Side-chain replacements in a nanobody against a nuclear transport factor 2 family protein

The target is a nuclear transport factor 2 family protein from Pseudonocardiaceae, possibly one domain of a longer chain. Its site consists mostly of loops, rich in prolines and acidic residues, beside aromatic side chains from the strands. All the structures and binding effects described here come from computation, and none has been measured.

Target sequence: MGSLGELAAAHVRRFNEAVRTGDWSTFADGFTEDATVTFTGPPVPAMAGRAAIEAGYRSAPPDDTITALATREAGDQVEVAYAWDKAPGELAGTMTLQVANGLITRLAVRLD

Starting nanobody: EVQLVESGGGLVQAGGSLRLSCVASGITSRINVMAWYRQPPGNERDWVATILPGWKMPADSVKGRFTVSRDNAKNTLYLQMNSLEPEDTATYYCWDFRRDIWGQGTLVTVSS

The two are predicted to dock like this:
């Protein structure tokens, strides 16, 4: 697994730990200050900036953990196909991460 | 043929509560991503909330007042609406992302 793959796995671990503990500030620390999270599919507002990411997840926290089904590096990006653990093996979507200096600058989620 | 049928709408005083249901019929596969929208009289359809297996994402305008939930055994999506305001008056629609189908709507009228 390349360094982008390791960073994606770390993101999944931070997400799952935040779901378990309710600590979304530690999750948000994985992002740059001006990072974005976007969703393609159902209309879900983008989150622009680390503070907005933390607040968005804290105010409407996911109630399940995820498991990576496949991870693929493509250029300067890493894609992770994932499933929610309450629906194991069912593709839920694909996350695409862009990284700079070990931090996520952009997380794009395409819902299935 | 897959159909979505909303119910539970009606007339309620401001501050009151309603629970909307959306029953999906003719579905033999899982329902993954669904949403509630609303169309105020004379206005365009607005997003209210999205639900997926591990996440429930309300719009900012209803956060803290509306809760979306799902009963997979009954193929039913719910919208619990509390602390209703006259601005919540609208026809409420459920939507299945994967199939891009809408229900026919249920009218909610909130009187002052």
């Amino acid at each position: 697994m390349g360094s982008l793959g390791e960073l994606a796995a770390a993101h999944v671990r931070r997400f799952n730990e935040a779901v378990r503990t309710g600590d979304w500030s530690t999750f948000a620390d994985g992002f740059t200050e001006d990072a974005t999270v976007t969703f393609t599919g159902p209309p879900v507002p983008a989150m622009a900036g680390r503070a907005a990411i933390e607040a968005g997840y804290r105010s409407a926290p996911p109630d399940d953990t995820i498991t990576a089904l496949a991870t693929r590096e493509a250029g300067d990006q890493v894609e992770v196909a994932y499933a929610w653990d309450k629906a194991p093996g069912e593709l839920a979507g694909t996350m695409t991460l862009q990284v700079a200096n070990g931090l996520i600058t952009r997380l794009a989620v395409r819902l299935d | 043929e897959v159909q979505l049928v909303e119910s539970g709408g009606g007339l309620v005083q401001a501050g009151g509560s309603l629970r909307l249901s959306c029953v999906a019929s003719g579905i033999t596969s899982r329902i993954n991503v669904m949403a509630w929208y609303r169309q105020p009289p004379g206005n365009e359809r607005d997003w209210v909330a999205t639900i997926l297996p591990g996440w429930k994402m309300p719009a900012d305008s209803v956060k803290g007042r509306f809760t979306v939930s799902r009963d997979n055994a009954k193929n039913t999506l719910y919208l619990q609406m509390n602390s209703l305001e006259p601005e919540d008056t609208a026809t409420y629609y459920c939507w299945d992302f994967r199939r891009d189908i809408w229900g026919q709507g249920t009218l909610v009228t909130v009187s002052s």

Residues are numbered sequentially along each chain, without an antibody numbering scheme. At the start, binder V33, Y37, W47, T50, M57, W95 and F97 gather around the target loop running from G41 to P45. In CDR2, binder L52, P53 and W55 meet target W84, while binder G54 pairs its backbone with that of target D63. Each trial makes replacements in the current lead, meaning the best nanobody so far.

Trial 1 is V33P, in CDR1, where the valine rests against target P42. Predicted binding is essentially unchanged, so valine stays. The proline keeps that contact, and binder T50 gains a hydrogen bond to the backbone of target P43, while binder L52 loses target W84. These and other small shifts may offset one another.

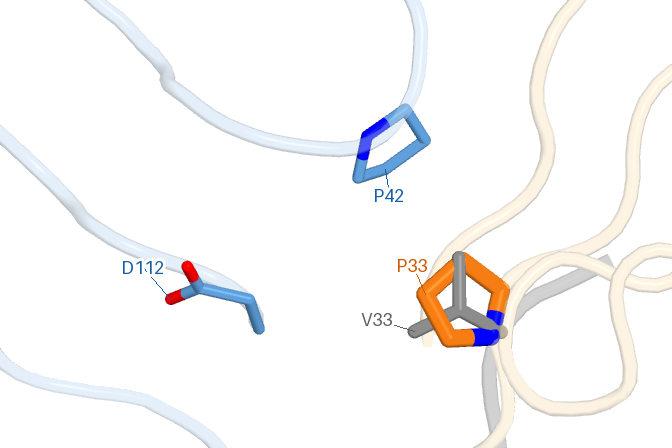
V33P beside target P42 and D112, with the old side chain in gray, the new one in orange and target residues in blue. The close-ups each come from a single predicted structure, whose polar contacts are dashed; the text counts only contacts that most of the models share.

Trial 2, L52R/P53Q, changes two CDR2 residues that lie against target W84. The pair is predicted to weaken binding and is dropped. No reliable pose emerges. Flexible polar side chains may cover the tryptophan less well than leucine and proline, but their separate effects are unknown.

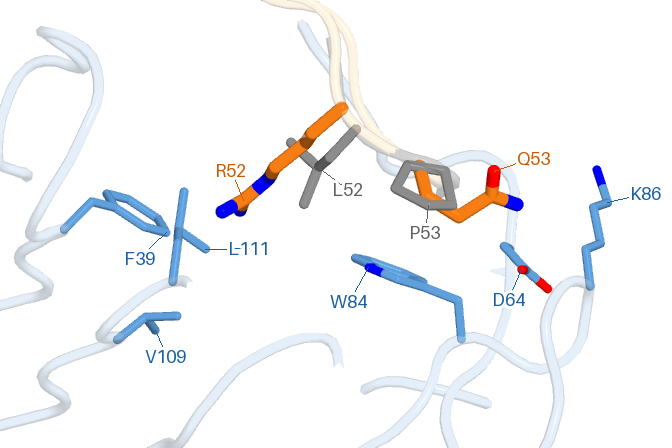
L52R/P53Q near target F39, D64, W84, K86 and L111.

Trial 3 makes R30K in CDR1, where the arginine lies along target E90 and forms a salt bridge with it. The calculation has no real preference, and the current lead stands. Lysine keeps the charge but finds no lasting target contact, which suggests that this salt bridge contributes little.

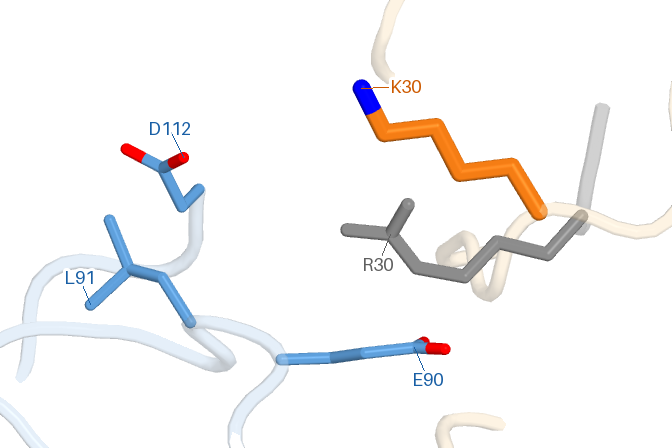
R30K with target E90, L91 and D112.

Trial 4 is W55M. This CDR2 tryptophan sits among target F39, Y57, P62 and W84 and donates a hydrogen bond to the backbone of target A60. The result is a predicted loss, so tryptophan stays. The pose shifts, with methionine touching target F39, V44 and P45, and binder Y37 and W47 coming off target P43. The broad indole ring probably helps position the whole nanobody.

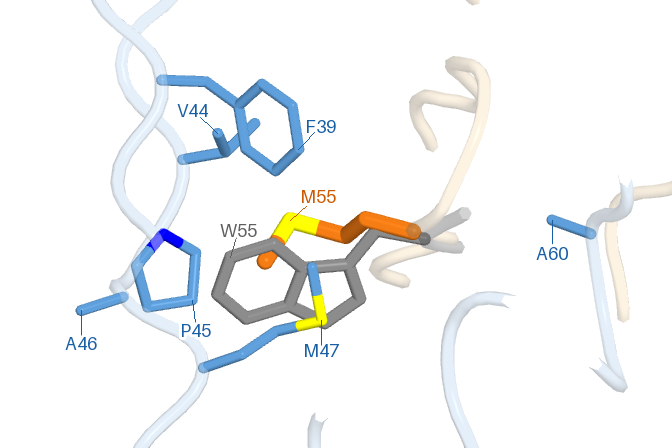
W55M near target F39, V44, P45 and A60, with the old binder laid onto the new pose.

Trial 5, W55L/W95F, replaces that same tryptophan along with one in CDR3 that touches target P42. The calculation strongly disfavors the pair, which is discarded. There is no dependable pose to inspect. Both replacements reduce nonpolar surface and remove a hydrogen bond donor, and either could be responsible.

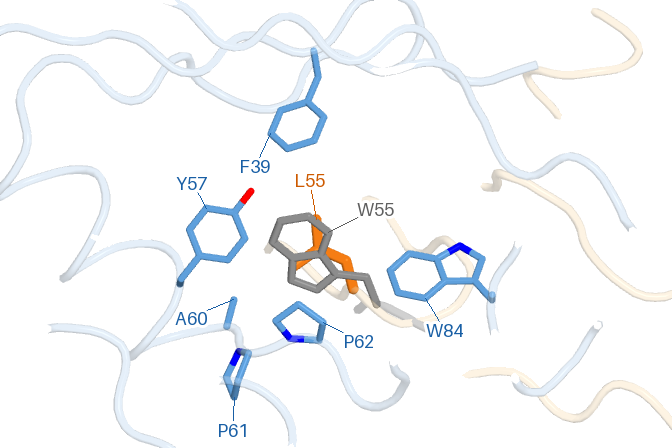
W55L among target F39, Y57, A60, P62 and W84.

Trial 6, R30G, removes the side chain that pairs with target E90. Predicted binding stays about level, and arginine is retained. Glycine makes no persistent contact, while binder L52 picks up target L111 and binder K63 settles against target S59. The arginine again looks dispensable.

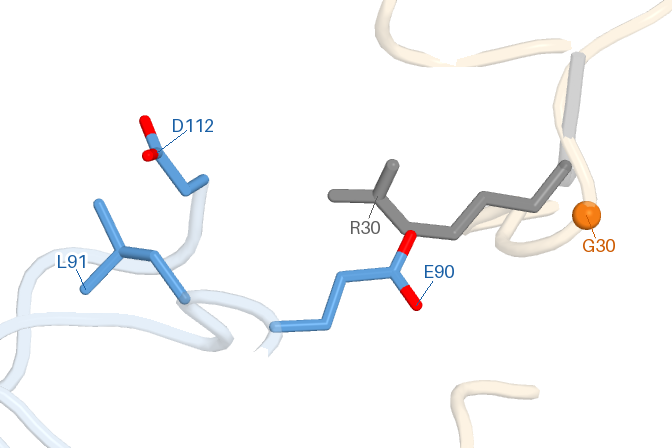
R30G with target E90, L91 and D112.

Trial 7 is K56F, at a CDR2 lysine that only grazes target A60 and D63. It is predicted to weaken binding and is not kept. Phenylalanine merely brushes target A60, so the replacement probably gives up a useful charge near an aspartate without burying the new ring.

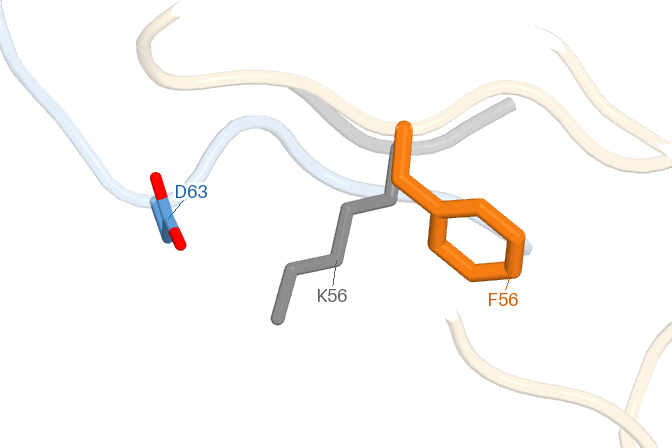
K56F next to target D63.

Trial 8 makes N32D/L52P. The CDR1 asparagine has no regular target partner, and the leucine touches target W84. A large predicted loss leaves the current lead in place. The variant cannot be placed with confidence. Proline might distort CDR2, or aspartate might be repelled by the acidic surface nearby.

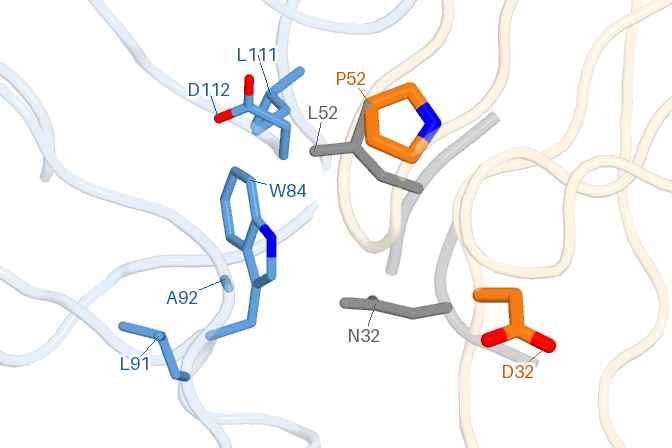
N32D/L52P near target W84, L91, L111 and D112.

Trial 9, P53L/F97K, changes the proline against target W84 and a CDR3 phenylalanine against target G41, P42 and D112. The pair is predicted to weaken binding greatly and is set aside. No trustworthy pose is available to explain why. Losing the proline may loosen CDR2, though this trial cannot separate the two replacements.

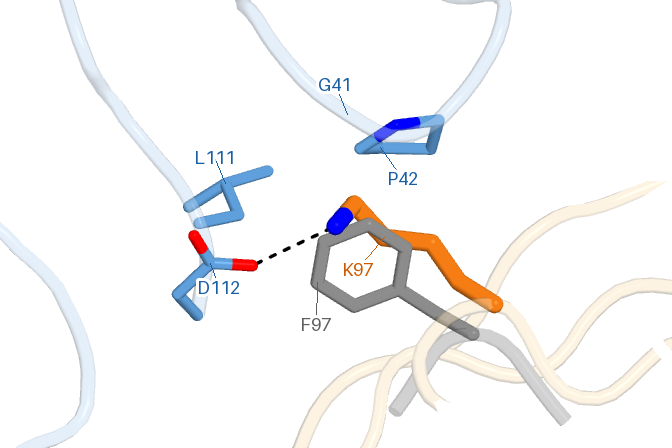
F97K near target G41, P42, L111 and D112.

Trial 10 is M57V, at a CDR2 methionine that leans on target V44. The calculation favors it, and it becomes the current lead. Valine keeps the same partner while its neighbors gain contacts: binder T50 hydrogen bonds to the backbone of target P43, binder W55 reaches target V44, and binder K56 forms a salt bridge with target D63. The shorter, branched side chain may let CDR2 settle closer to the target.

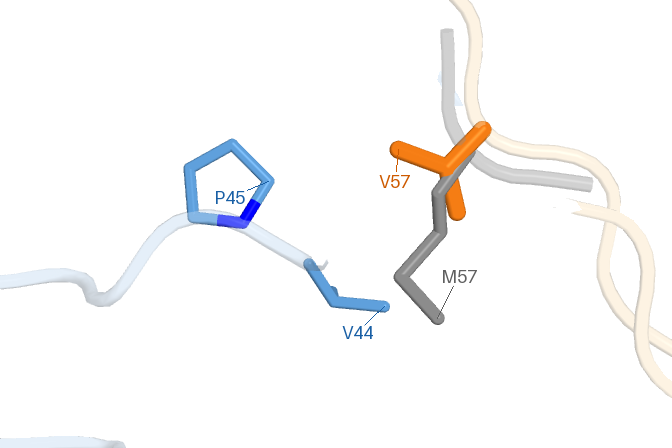
M57V beside target V44 and P45.

Trial 11 makes L52V/G54L. The leucine now only skims target W84 and L111, and the glycine shares a backbone hydrogen bond with target D63. The predicted loss is large, and neither replacement is kept. Without a reliable pose the cause is uncertain, but a leucine at binder position 54 may be a poor match for the target's nearby aspartates.

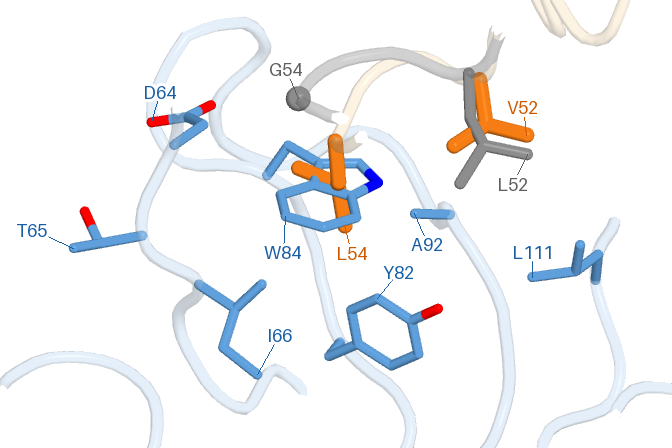
L52V/G54L laid onto the earlier design's pose, near target D64, Y82, W84 and L111.

Trial 12, V57P/F97R, replaces the valine on target V44 and the phenylalanine on target G41, P42 and D112. It is heavily disfavored by the calculation and goes no further. No convincing pose is found. Proline removes a backbone hydrogen bond donor and could disturb the end of CDR2, although the arginine may also contribute.

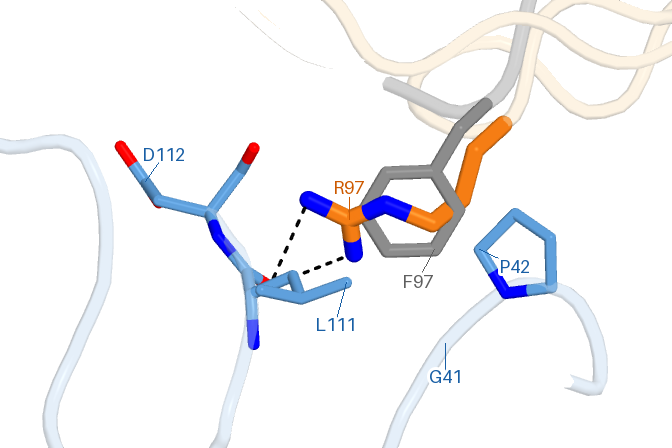
F97R near target G41, P42, L111 and D112.

Trial 13 is I31K/G54H. The CDR1 isoleucine touches target A87, and the glycine meets target D63 through its backbone alone. The pair is predicted to strengthen binding and joins M57V in the current lead.

Histidine preserves the backbone bond, adds a side-chain hydrogen bond to target D63, and fits against target D63, D64, W84 and K86. A ring that can both pack and hydrogen bond plausibly suits this mixed patch. Lysine lies along target E90, bonds to the backbone of target L91 and forms a salt bridge with target D112. Some packing is lost, including binder V33 on target P42 and binder P53 on target W84, while binder W47 gains a bond to the backbone of target P43. Neither replacement can be credited alone.

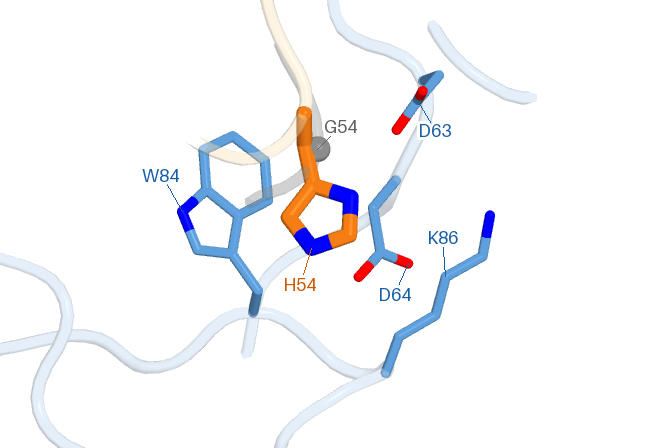
G54H among target D63, D64, W84 and K86.

Trial 14 makes R30M/W55L. The arginine pairs with target E90, and the tryptophan now contacts target F39, V44, M47 and P62 while still bonding to the backbone of target A60. A large predicted loss follows, so both residues stay. The pose is unresolved. Since binder position 30 tolerated earlier changes, suspicion falls mainly on losing the tryptophan.

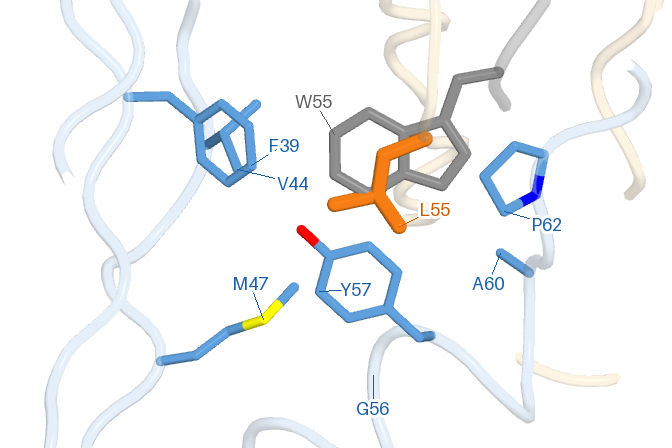
W55L among target F39, V44, M47, A60 and P62.

Trial 15 is W55L alone, replacing the tryptophan in those same contacts. This is predicted to weaken binding sharply and is rejected. Leucine touches target F39 and Y57 but loses target V44, M47 and P62, along with the hydrogen bond. It is apparently too small to span this patch, and could by itself account for the previous result.

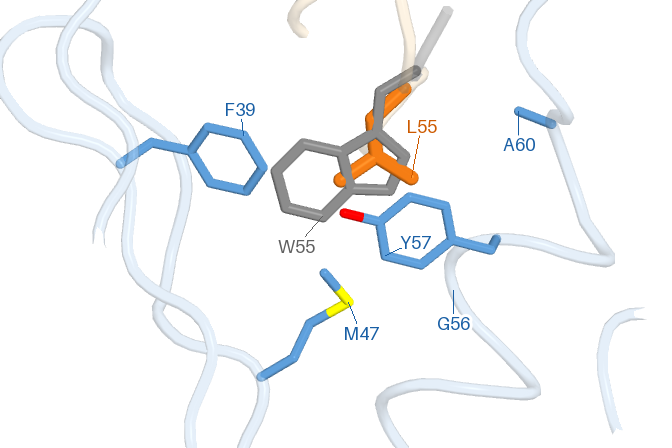
W55L near target F39, M47, Y57 and A60, with the old binder laid onto the new pose.

Trial 16, W55F, puts a smaller aromatic ring where the tryptophan lies between target F39 and P62. The calculation disfavors it, though less than leucine, and tryptophan remains. Phenylalanine contacts target F39, P62 and W84 but has no side-chain donor for target A60. A flat ring seems to do part of the job, with the indole's size and NH group likely supplying the rest.

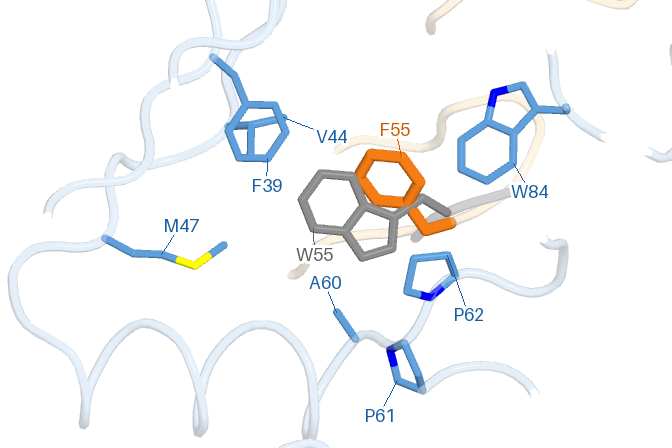
W55F among target F39, V44, A60, P62 and W84.

Trial 17 is R30K/T50M. The arginine bridges to target E90, while the CDR2 threonine touches target P43 and V44 and bonds to the backbone of that proline. The pair brings a large predicted loss and is dropped. Lysine has no stable partner. Methionine keeps the packing but lacks the hydroxyl, and binder Y37 and W47 both lose their hold on target P43. As R30K was neutral earlier, the likelier cause is the longer methionine disrupting the fit around this loop.

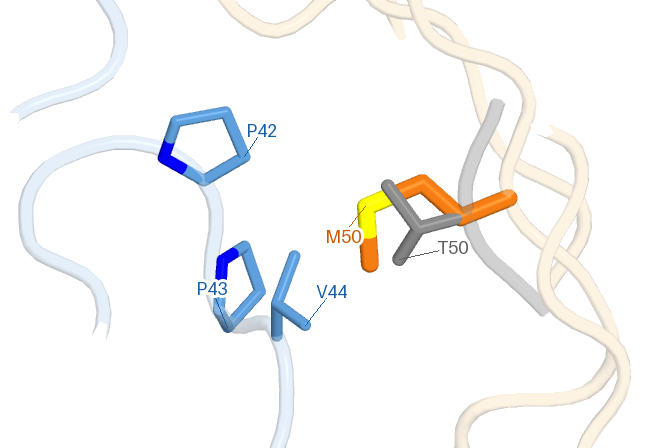
T50M beside target P42, P43 and V44.

Trial 18 makes A35P/L52R. The alanine has only glancing contact with target P43, and the leucine now sits against target P42, V44 and L111. The calculation strongly disfavors the combination, so the current lead holds. Proline touches target P42, arginine keeps only target L111, and binder T50 stops packing against target P43. A charge in nonpolar surroundings or backbone strain from the proline could explain the result.

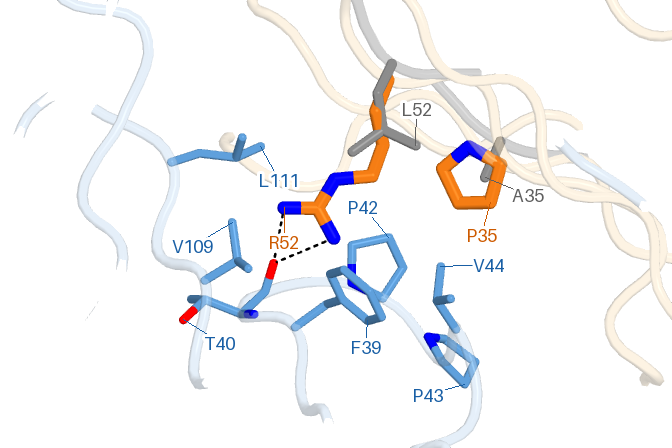
A35P/L52R near target F39, P42, P43, V44 and L111.

Trial 19 is F97K alone, where the phenylalanine now rests on target G41 and P42. It gives a predicted gain and enters the current lead. Lysine keeps only target G41, binder V33 regains target P42, and binder R98 loses a hydrogen bond to the backbone of target D112. These contacts do not readily explain the gain. Extra positive charge may suit the acidic target, although this lysine forms no salt bridge. The loss in trial 9 may therefore have come from P53L, but the background also differed.

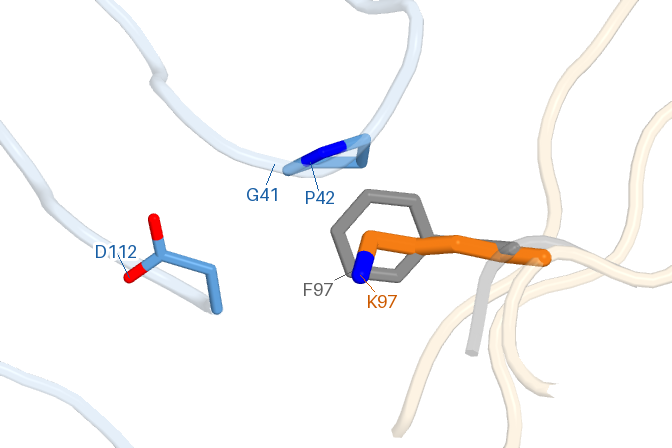
F97K beside target G41, P42 and D112.

The best design overall carries I31K/G54H/M57V/F97K. The calculation favors it by a wide margin over the starting nanobody, and its interface is predicted with confidence.

Final nanobody: EVQLVESGGGLVQAGGSLRLSCVASGITSRKNVMAWYRQPPGNERDWVATILPHWKVPADSVKGRFTVSRDNAKNTLYLQMNSLEPEDTATYYCWDKRRDIWGQGTLVTVSS

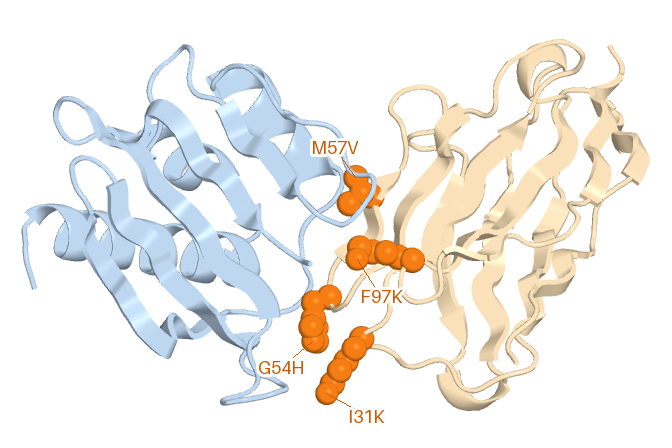
The whole final complex, with the target in pale blue, the binder in pale orange and side chains that differ from the start as orange spheres.

For this target, the predictions favor a tryptophan at binder position 55, covering target F39, V44 and P62 and bonding to the backbone of target A60. Methionine, leucine and phenylalanine all fall short there. They also favor a close fit around the target's proline-rich loop, with binder W47 and T50 donating hydrogen bonds to the backbone of target P43, binder V33 and W95 against the prolines, and a compact valine at binder position 57 on target V44.

Toward the charged parts of the site, the predictions favor binder H54 at target D63 together with binder K31, which ends up in a salt bridge with target E90. Lysine is also preferred to phenylalanine at binder positions 56 and 97, whereas position 30 seems to matter little. They argue against shrinking binder W55 and, more tentatively because the evidence comes from paired replacements, against a bulky residue at binder position 50, leucine at 54, replacing L52 or P53, and new prolines at 35 or 57.